Designing a minibinder against 2-hydroxychromene-2-carboxylate isomerase from Phenylobacterium

Target sequence: MSLTRTTFYFDFRSPYSYLASTQLPGLPGEFAYKPIDVLEVMKRVGNVPTTIICKPKQTYARADLGRWAQLYGAPLSPNPAMSSIEGPRLLHAALAAIKLGHGPAAADRLFRAMWAGDAPLGSSTDVAALLADLGVTAELIDAPERAAELEANVAQAVEAGVFGAPSFVTEGGLLFFGNDRLDFLRRALAA

Starting binder sequence: MKKNRYGLTAKEAFDEYWDEIDEAYQKLKKIIYGDDDDEYDFDYDKLSDEQKEELWNILSKVMII

Here is the predicted structure of the unmutated complex.
């Protein structure tokens, strides 16, 4: 058996990464989950987002996000606790879970906590509570290795041509950016 | 209508999220265009290092891409 493995670059602060993640079970092959600090990627490659800076694009994005969530049947109830998150804590939690072999399950829960839940998110203890049965503790989230692992993912993403999230990079090096390109990703994976 | 622990429906939570994004836009508008400048001619490279740092700090709190 030979299954292709596509790298999924994501940041929990991206609602489009959340939406894309809800669709991955319906795509062929396997996905390597790689958390990135998407703002750091964007800064390094000179991608200053115009959506928030350009008011007509902001207005469009509000409607567009709602339409994609409805099309996917994905719940969309942004968690007010997201404003209490300090630094890359959720990305570090995902990295800890990946080290334990539970990356996809942890990412799903953290995405849902951000975009479809109301759980507290303000401390490593709060975040670890969401992942406790996966073995992720506050100590693992806060371990100094997480920062180096995150930086390695950012550097790899930049090297692969990633400029935002969500991004998908196939084994052959093809890049697909956005939840709105998943049909093209599916076609590439089915070939 | 199902409400979260903050007393908000999903629609209300969505609307509050976008209110925060618009608040960030108003802060960014001042950095980029100033108070009375209606121009949409954004030039990142003309910002000072301090303005660039403030811009990215604001963006770090409201991700929408």
């Amino acid at each position: 058996m030979s299954l292709t493995r596509t790298t999924f670059y994501f940041d929990f602060r991206s609602p489009y990464s959340y939406l894309a993640s809800t669709q991955l079970p319906g795509l062929p092959g396997e996905f390597a989950y790689k958390p990135i600090d998407v703002l750091e990627v964007m800064k390094r490659v000179g991608n200053v987002p115009t959506t928030i800076i350009c008011k007509p694009k902001q207005t469009y994005a509000r409607a567009d996000l709602g339409r994609w969530a409805q099309l996917y049947g994905a719940p969309l109830s942004p968690n007010p606790a997201m404003s209490s998150i300090e630094g890359p804590r959720l990305l570090h939690a995902a990295l800890a879970a990946i080290k334990l072999g539970h990356g996809p399950a942890a990412a799903d829960r953290l995405f849902r906590a951000m975009w479809a839940g109301d759980a507290p998110l303000g401390s490593s203890t709060d975040v670890a509570a969401l992942l406790a049965d996966l073995g992720v503790t506050a100590e693992l989230i806060d371990a100094p290795e997480r920062a180096a692992e995150l930086e390695a993912n950012v550097a790899q993403a930049v090297e692969a041509g990633v400029f935002g999230a969500p991004s998908f990079v196939t084994e052959g090096g093809l890049l697909f950016f956005g939840n709105d390109r998943l049909d093209f990703l599916r076609r590439a994976l089915a070939a | 209508m199902k409400k979260n622990r903050y007393g908000l429906t999903a629609k209300e939570a969505f609307d509050e999220y976008w209110d925060e994004i618009d608040e960030a836009y108003q802060k960014l508008k001042k950095i980029i265009y100033g108070d009375d400048d209606d121009e949409y001619d954004f030039d990142y490279d003309k910002l000072s290092d301090e303005q660039k740092e403030e811009l990215w700090n604001i963006l770090s709190k409201v991700m929408i891409i």

The 65-residue binder starts with its first helix lying along target I52, I53, K55, Q58, R62 and the stretch from L76 to M82. Its second helix meets target L39, M42, K43, V48 and P49. Its N-terminal loop reaches target D118, and its C-terminal tail lies near target R13 and S14.

All structures and binding effects here are computed, and only experiments could confirm them. Each mutant is built on and compared with the reference, the best design up to that point. Substitutions always refer to the binder.

1. A13Y/D22L changes two residues in the first helix, where A13 rests against target S77 and P78 and D22 forms a salt bridge with target K55. The mutant is predicted to bind far worse. It cannot be placed reliably on the target, so its contacts are unknown. Crowding by the tyrosine or loss of the charge pair could be responsible.

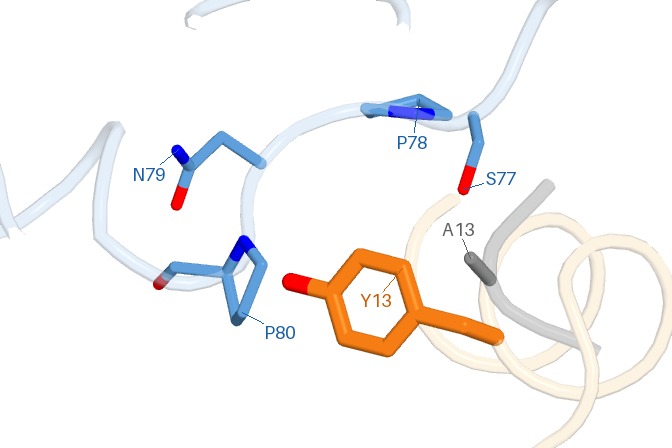
A13Y beside target S77, P78 and P80, with the old side chain gray, the new one orange and target residues blue. Here and below, any dashes link polar atoms that lie close in one sampled model; the description keeps to bonds found in a majority of the models.

2. R5I/E53Q replaces R5, which touches target P120 and holds target D118 through hydrogen bonds and a salt bridge, and E53, a second-helix residue with no lasting target contact. Predicted affinity is about the same, and the reference stays. I5 keeps a backbone hydrogen bond and contact with D118, while Q53 remains off the interface. The salt bridge appears dispensable.

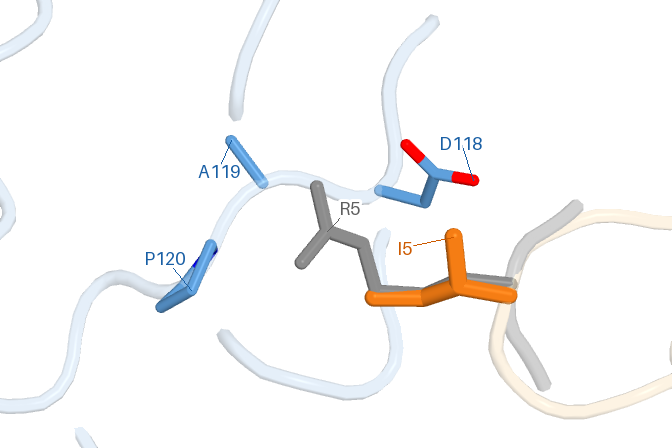
R5I near target D118, A119 and P120.

3. A10I/V62A enlarges a first-helix residue touching target S77 and trims a tail residue touching target I52. The modelled interface is no better or worse, so neither substitution is kept. I10 still meets S77, and A62 only grazes I52. The added bulk finds no new partner, which may explain the lack of gain.

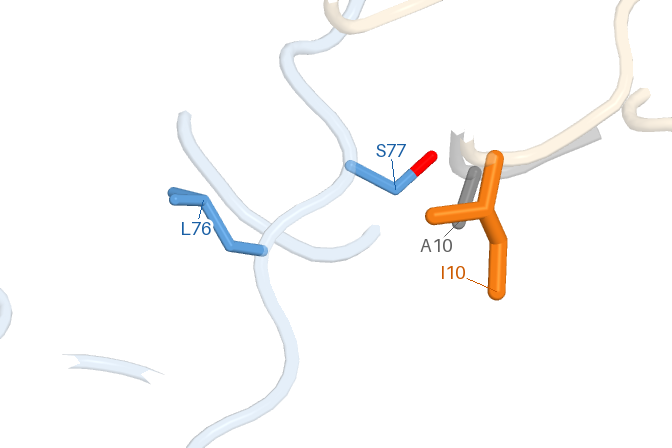
A10I next to target L76 and S77.

4. A13S/Y33H puts a hydroxyl beside target S77 and P78 and replaces Y33, a first-helix residue that just brushes target I53. Predicted binding is essentially unchanged, as is the reference. S13 touches P78, and H33 has no consistent partner. Serine is probably small enough to fit where alanine sat.

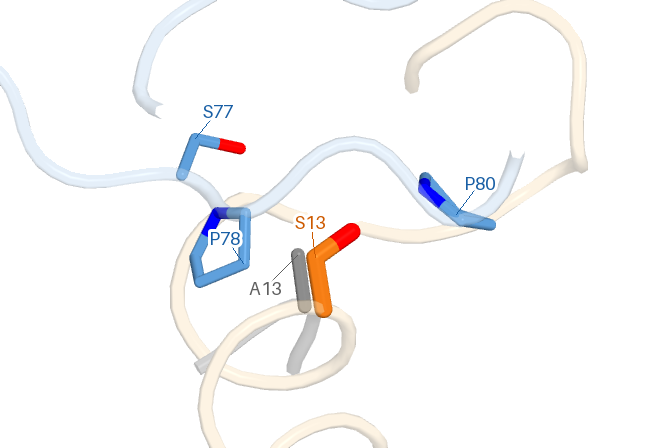
A13S with target S77, P78 and P80.

5. R5K/I64P alters both terminal loops, where R5 engages target D118 and P120 and I64 leans on target I52. Predicted affinity holds level, and the pair is set aside. K5 retains the backbone hydrogen bond to D118 without a salt bridge, and P64 lightly touches target R13 and P15. Binder L59 now reaches I52, perhaps making up for the lost isoleucine.

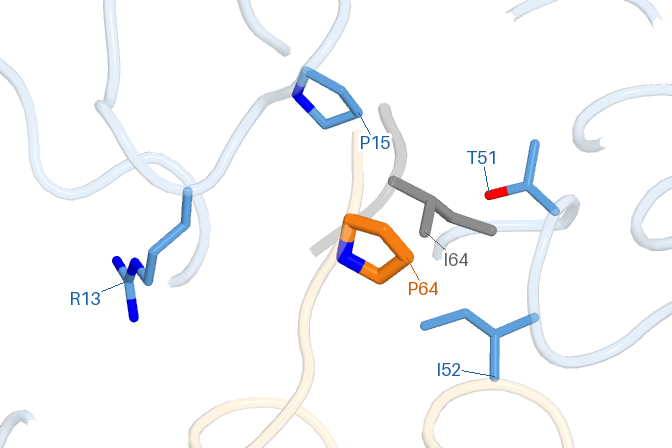
I64P among target R13, P15, T51 and I52.

6. L8A/W18F shortens L8, a loop residue skimming target P80, and replaces W18, which lies in the first helix against target Q58, A61 and R62. This mutant is predicted to bind worse and is dropped. A8 makes no regular contact, while F18 touches A61, R62 and target L65 but loses Q58. The smaller ring probably covers this helical surface less well, although L8A may contribute.

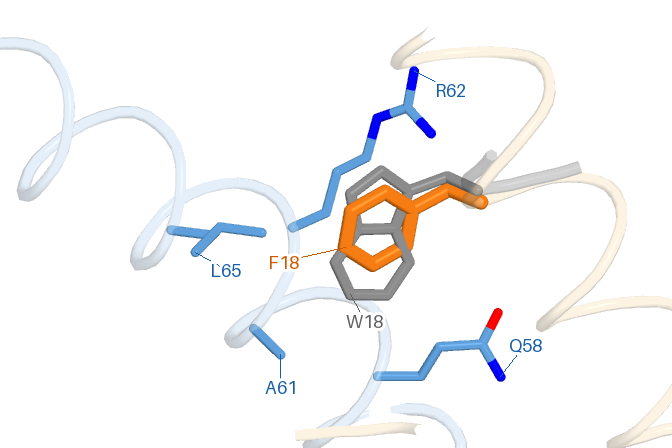
W18F against target Q58, A61, R62 and L65.

7. A13S/L55Y combines the serine beside target S77 and P78 with a change in the second helix, where L55 only grazes target V48. The modelled interface improves, and this mutant becomes the reference. S13 keeps the alanine's contacts. Y55 lies against target V48, I52 and I53 and hydrogen-bonds to the backbone of target P49. Tyrosine suits such a loop, offering a ring for nonpolar side chains and a hydroxyl for exposed backbone. Since A13S brought no gain in mutant 4, L55Y is the likelier cause.

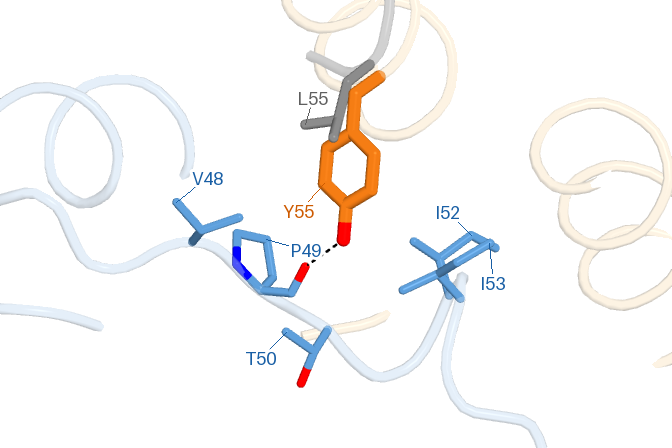
L55Y along the target loop from V48 to I53.

8. N4K/D15N replaces N4, a loop residue touching target D118, and D15, which forms a salt bridge from the first helix to target R62. Predicted affinity is lower, so the reference stands. K4 just reaches target A81, N15 forms only a hydrogen bond to R62, and binder R5 loses its hydrogen bonds to D118. Either the loosened loop or the missing charge pair could account for the decline.

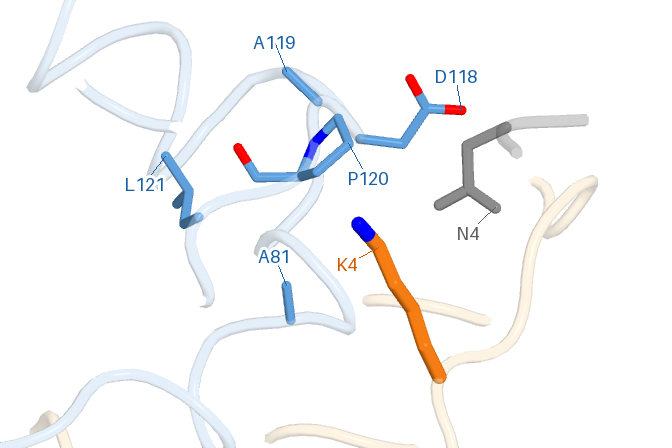
N4K near target A81, D118 and P120, with the old binder overlaid on the new pose.

9. L59M/I65S changes L59, in the second helix against target L39, P49 and I52, and the terminal I65, which touches target V38. Predicted binding is comparable, and neither change carries forward. M59 keeps the same partners, as might be expected of a similarly nonpolar side chain. S65 gives up V38 but makes a backbone hydrogen bond to target S14.

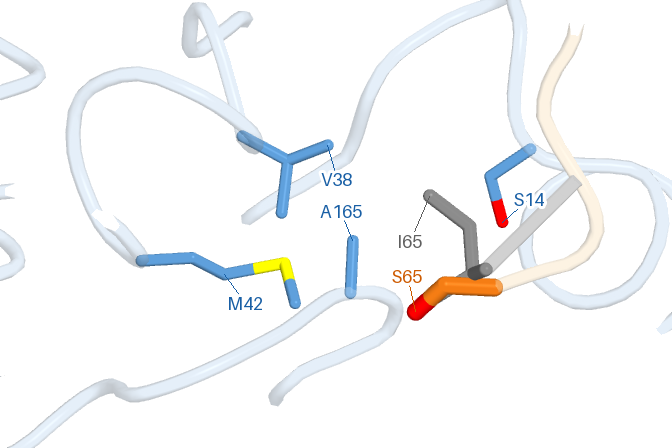
I65S near target S14, V38, M42 and A165.

10. W56G/I65H removes the second-helix tryptophan that spans target L39, M42, K43, V48 and P49, and replaces the isoleucine at target V38. The modelled interface deteriorates, and the mutant is discarded. G56 has no stable contact, and binder Y55 loses V48 and its hydrogen bond to P49. H65 touches V38 and L39, and its backbone bonds to target R13 and S14. Those additions probably cannot offset the uncovered hydrophobic patch, and glycine may also weaken the helix.

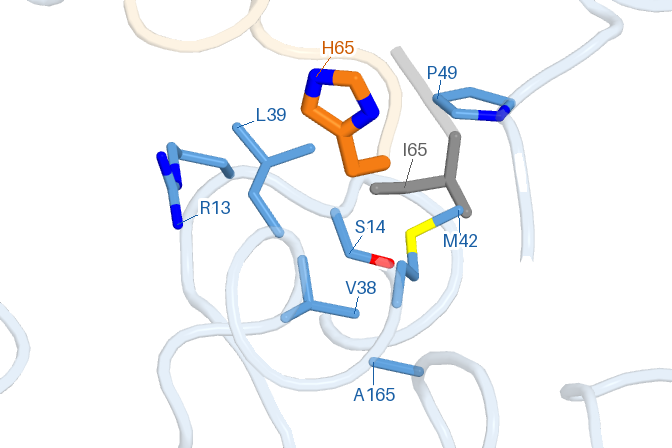
I65H with target R13, S14, V38 and L39.

11. Y25E/L59H replaces Y25, in the first helix against target I53 and K55, and L59, which touches target L39, P49 and I52. The mutant is predicted to bind better and is the new reference. E25 forms a salt bridge with K55 and a hydrogen bond to target Q58, while H59 retains L39 and P49. Binder W18 also gains a hydrogen bond to Q58 and contact with target L65. A carboxylate complements this lysine and glutamine, which plausibly explains the gain, though the two substitutions are not separated.

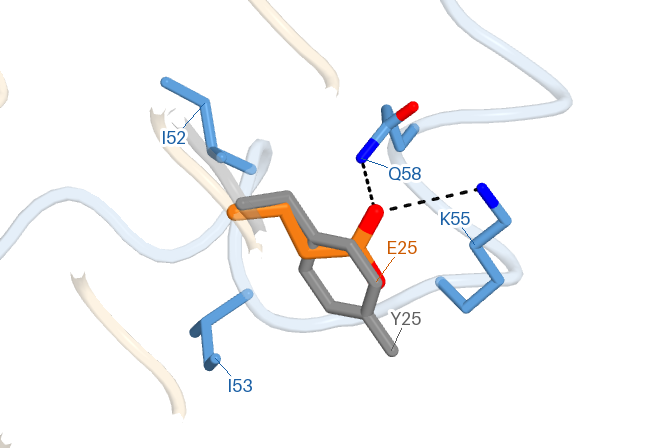
Y25E facing target I52, I53, K55 and Q58.

12. W56Y/I65V puts a smaller ring on the patch around target L39, M42 and V48 and shortens I65, which now touches target V38 and L39 and bonds to target S14. Predicted affinity is similar, leaving the reference in place. Y56 keeps all the tryptophan's partners except V48 and hydrogen-bonds to the backbone of target N47. V65 shifts to target M42, P49 and T51. Tyrosine seems to cover enough of the patch.

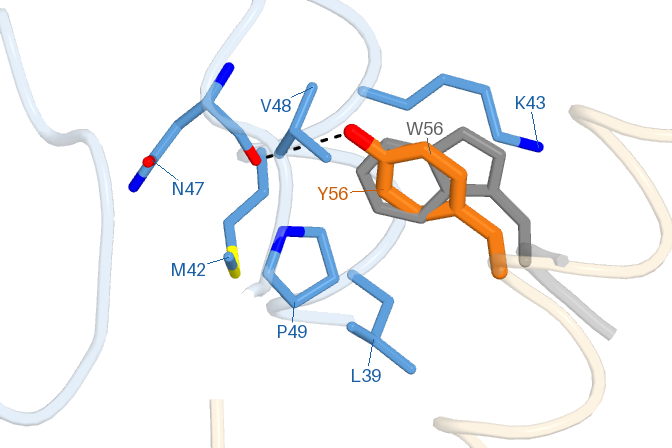
W56Y among target L39, M42, K43, N47, V48 and P49.

13. W56Y/M63G pairs the same ring swap with removal of the tail side chain that touches target R13, M82, M114 and W115. The modelled interface is of about equal quality, and the reference is retained. Y56 meets target L39, K43 and P49, while G63 makes only glancing contacts. Despite its reach, the methionine appears to contribute little.

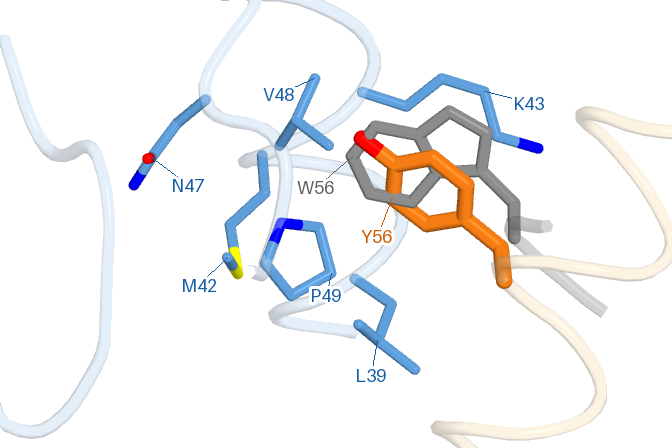
W56Y beside target L39, K43 and P49.

14. R5I/Y55K replaces the arginine at target D118 and the tyrosine that touches target V48 and bonds to the backbone of target P49. Predicted affinity is far lower, and the mutant is dropped. I5 keeps its backbone bond to D118, but K55 of the binder hardly reaches V48 and P49. Because R5I was tolerated in mutant 2, Y55K is the main suspect: a flexible, charged side chain is a poor match for this nonpolar loop.

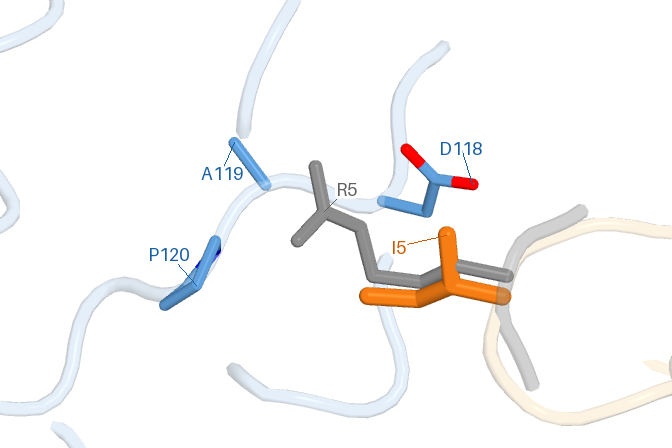
R5I alongside target D118, A119 and P120.

15. W56Q/I64T changes the tryptophan covering the patch around target L39 and M42, along with I64, which touches target I52 and shares a backbone hydrogen bond with target R13. The mutant is predicted to bind much worse and is not kept. Q56 only brushes L39 and target K43, and T64 moves to target V38. As with glycine, losing the ring at 56 is a likely cause. The decline is larger here, perhaps because the tail also shifts.

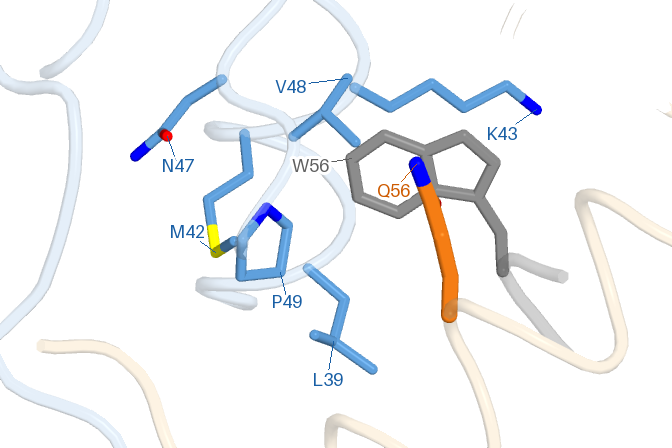
W56Q near target L39, M42, K43, V48 and P49.

16. H59T/M63G shortens H59, which touches target L39 and P49, and removes M63 from beside target R13, M82, M114 and W115. The modelled interface deteriorates, so the reference stays. T59 retains only P49, and G63 grazes R13. M63G was tolerated in mutant 13, which points toward the threonine. It may be too short to reach L39 as leucine, methionine and histidine do.

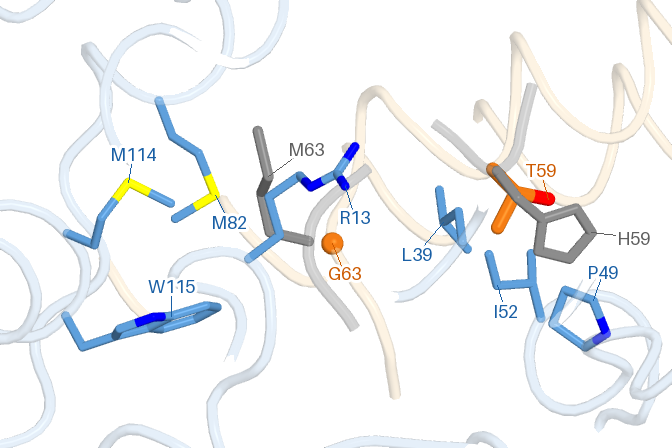
H59T/M63G with target R13, L39, P49, M82, M114 and W115.

17. Y17R/M63G replaces Y17, in the first helix against target P78, M82 and W115, together with the methionine that shares M82 and W115. Predicted binding hardly changes, and the pair is not adopted. R17 keeps P78 and M82, G63 makes only faint contacts, and binder S60 gains a hydrogen bond to target R13. The hydrocarbon portion of arginine may stand in for the ring.

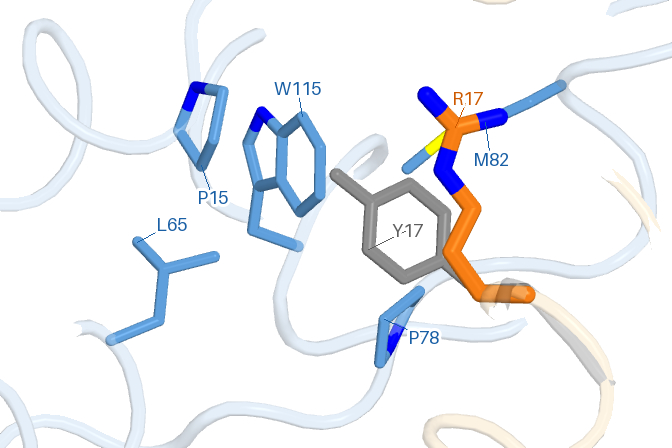
Y17R near target P78, M82 and W115.

18. W18Y/I65H replaces the tryptophan that bonds to target Q58 and touches target A61, R62 and L65, plus the isoleucine at target V38 and L39. Predicted affinity is lower, and the reference is unchanged. Y18 engages only R62, including a hydrogen bond to its backbone. H65 loses V38 but adds a backbone bond to target R13. As in mutant 6, a smaller ring at 18 fails to reach Q58, though I65H may share the blame.

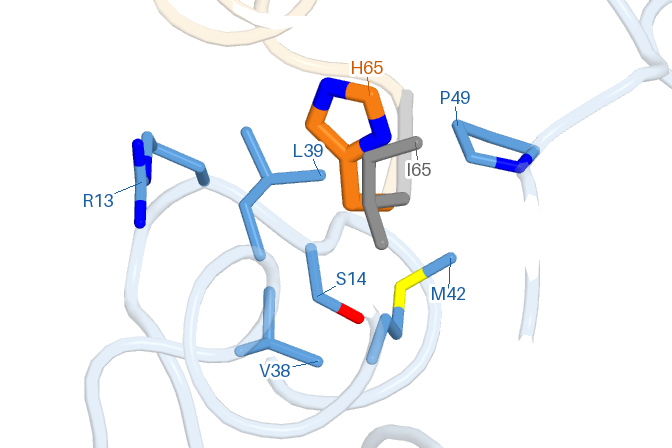
I65H beside target R13, S14, V38 and L39.

The best design overall is mutant 11, which carries A13S/Y25E/L55Y/L59H. It is predicted to bind better than the starting binder, and its interface is modelled with confidence.

Final binder sequence: MKKNRYGLTAKESFDEYWDEIDEAEQKLKKIIYGDDDDEYDFDYDKLSDEQKEEYWNIHSKVMII

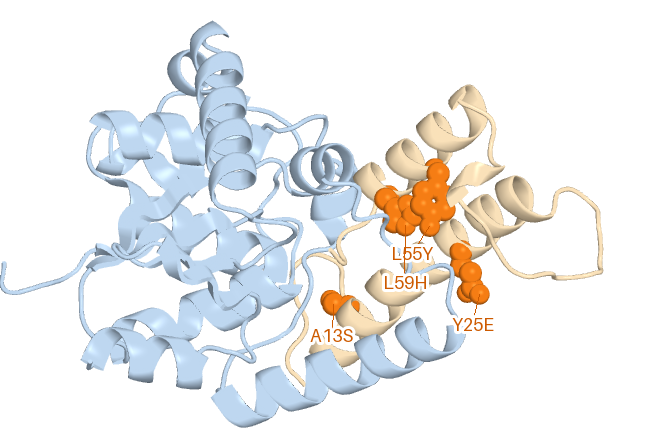
The final complex, with the target pale blue, the binder pale orange and the side chains that differ from the start as orange spheres.

The predictions favor aromatic side chains at three binder positions: tryptophan at 18 along target Q58 to L65, tyrosine at 55 against target V48 and P49, and tryptophan or tyrosine at 56 over target L39 and K43. They also favor glutamate at 25 facing target K55 and Q58, and a side chain at 59 long enough to reach target L39. Binder N4, D15, D22 and a small residue at 13 are worth keeping, although their effects are not isolated. Binder positions 5, 10, 17, 62 and 63 appear more forgiving. The changes to avoid, judging from paired substitutions, are a smaller ring at 18, lysine at 55, glycine or glutamine at 56, and threonine at 59.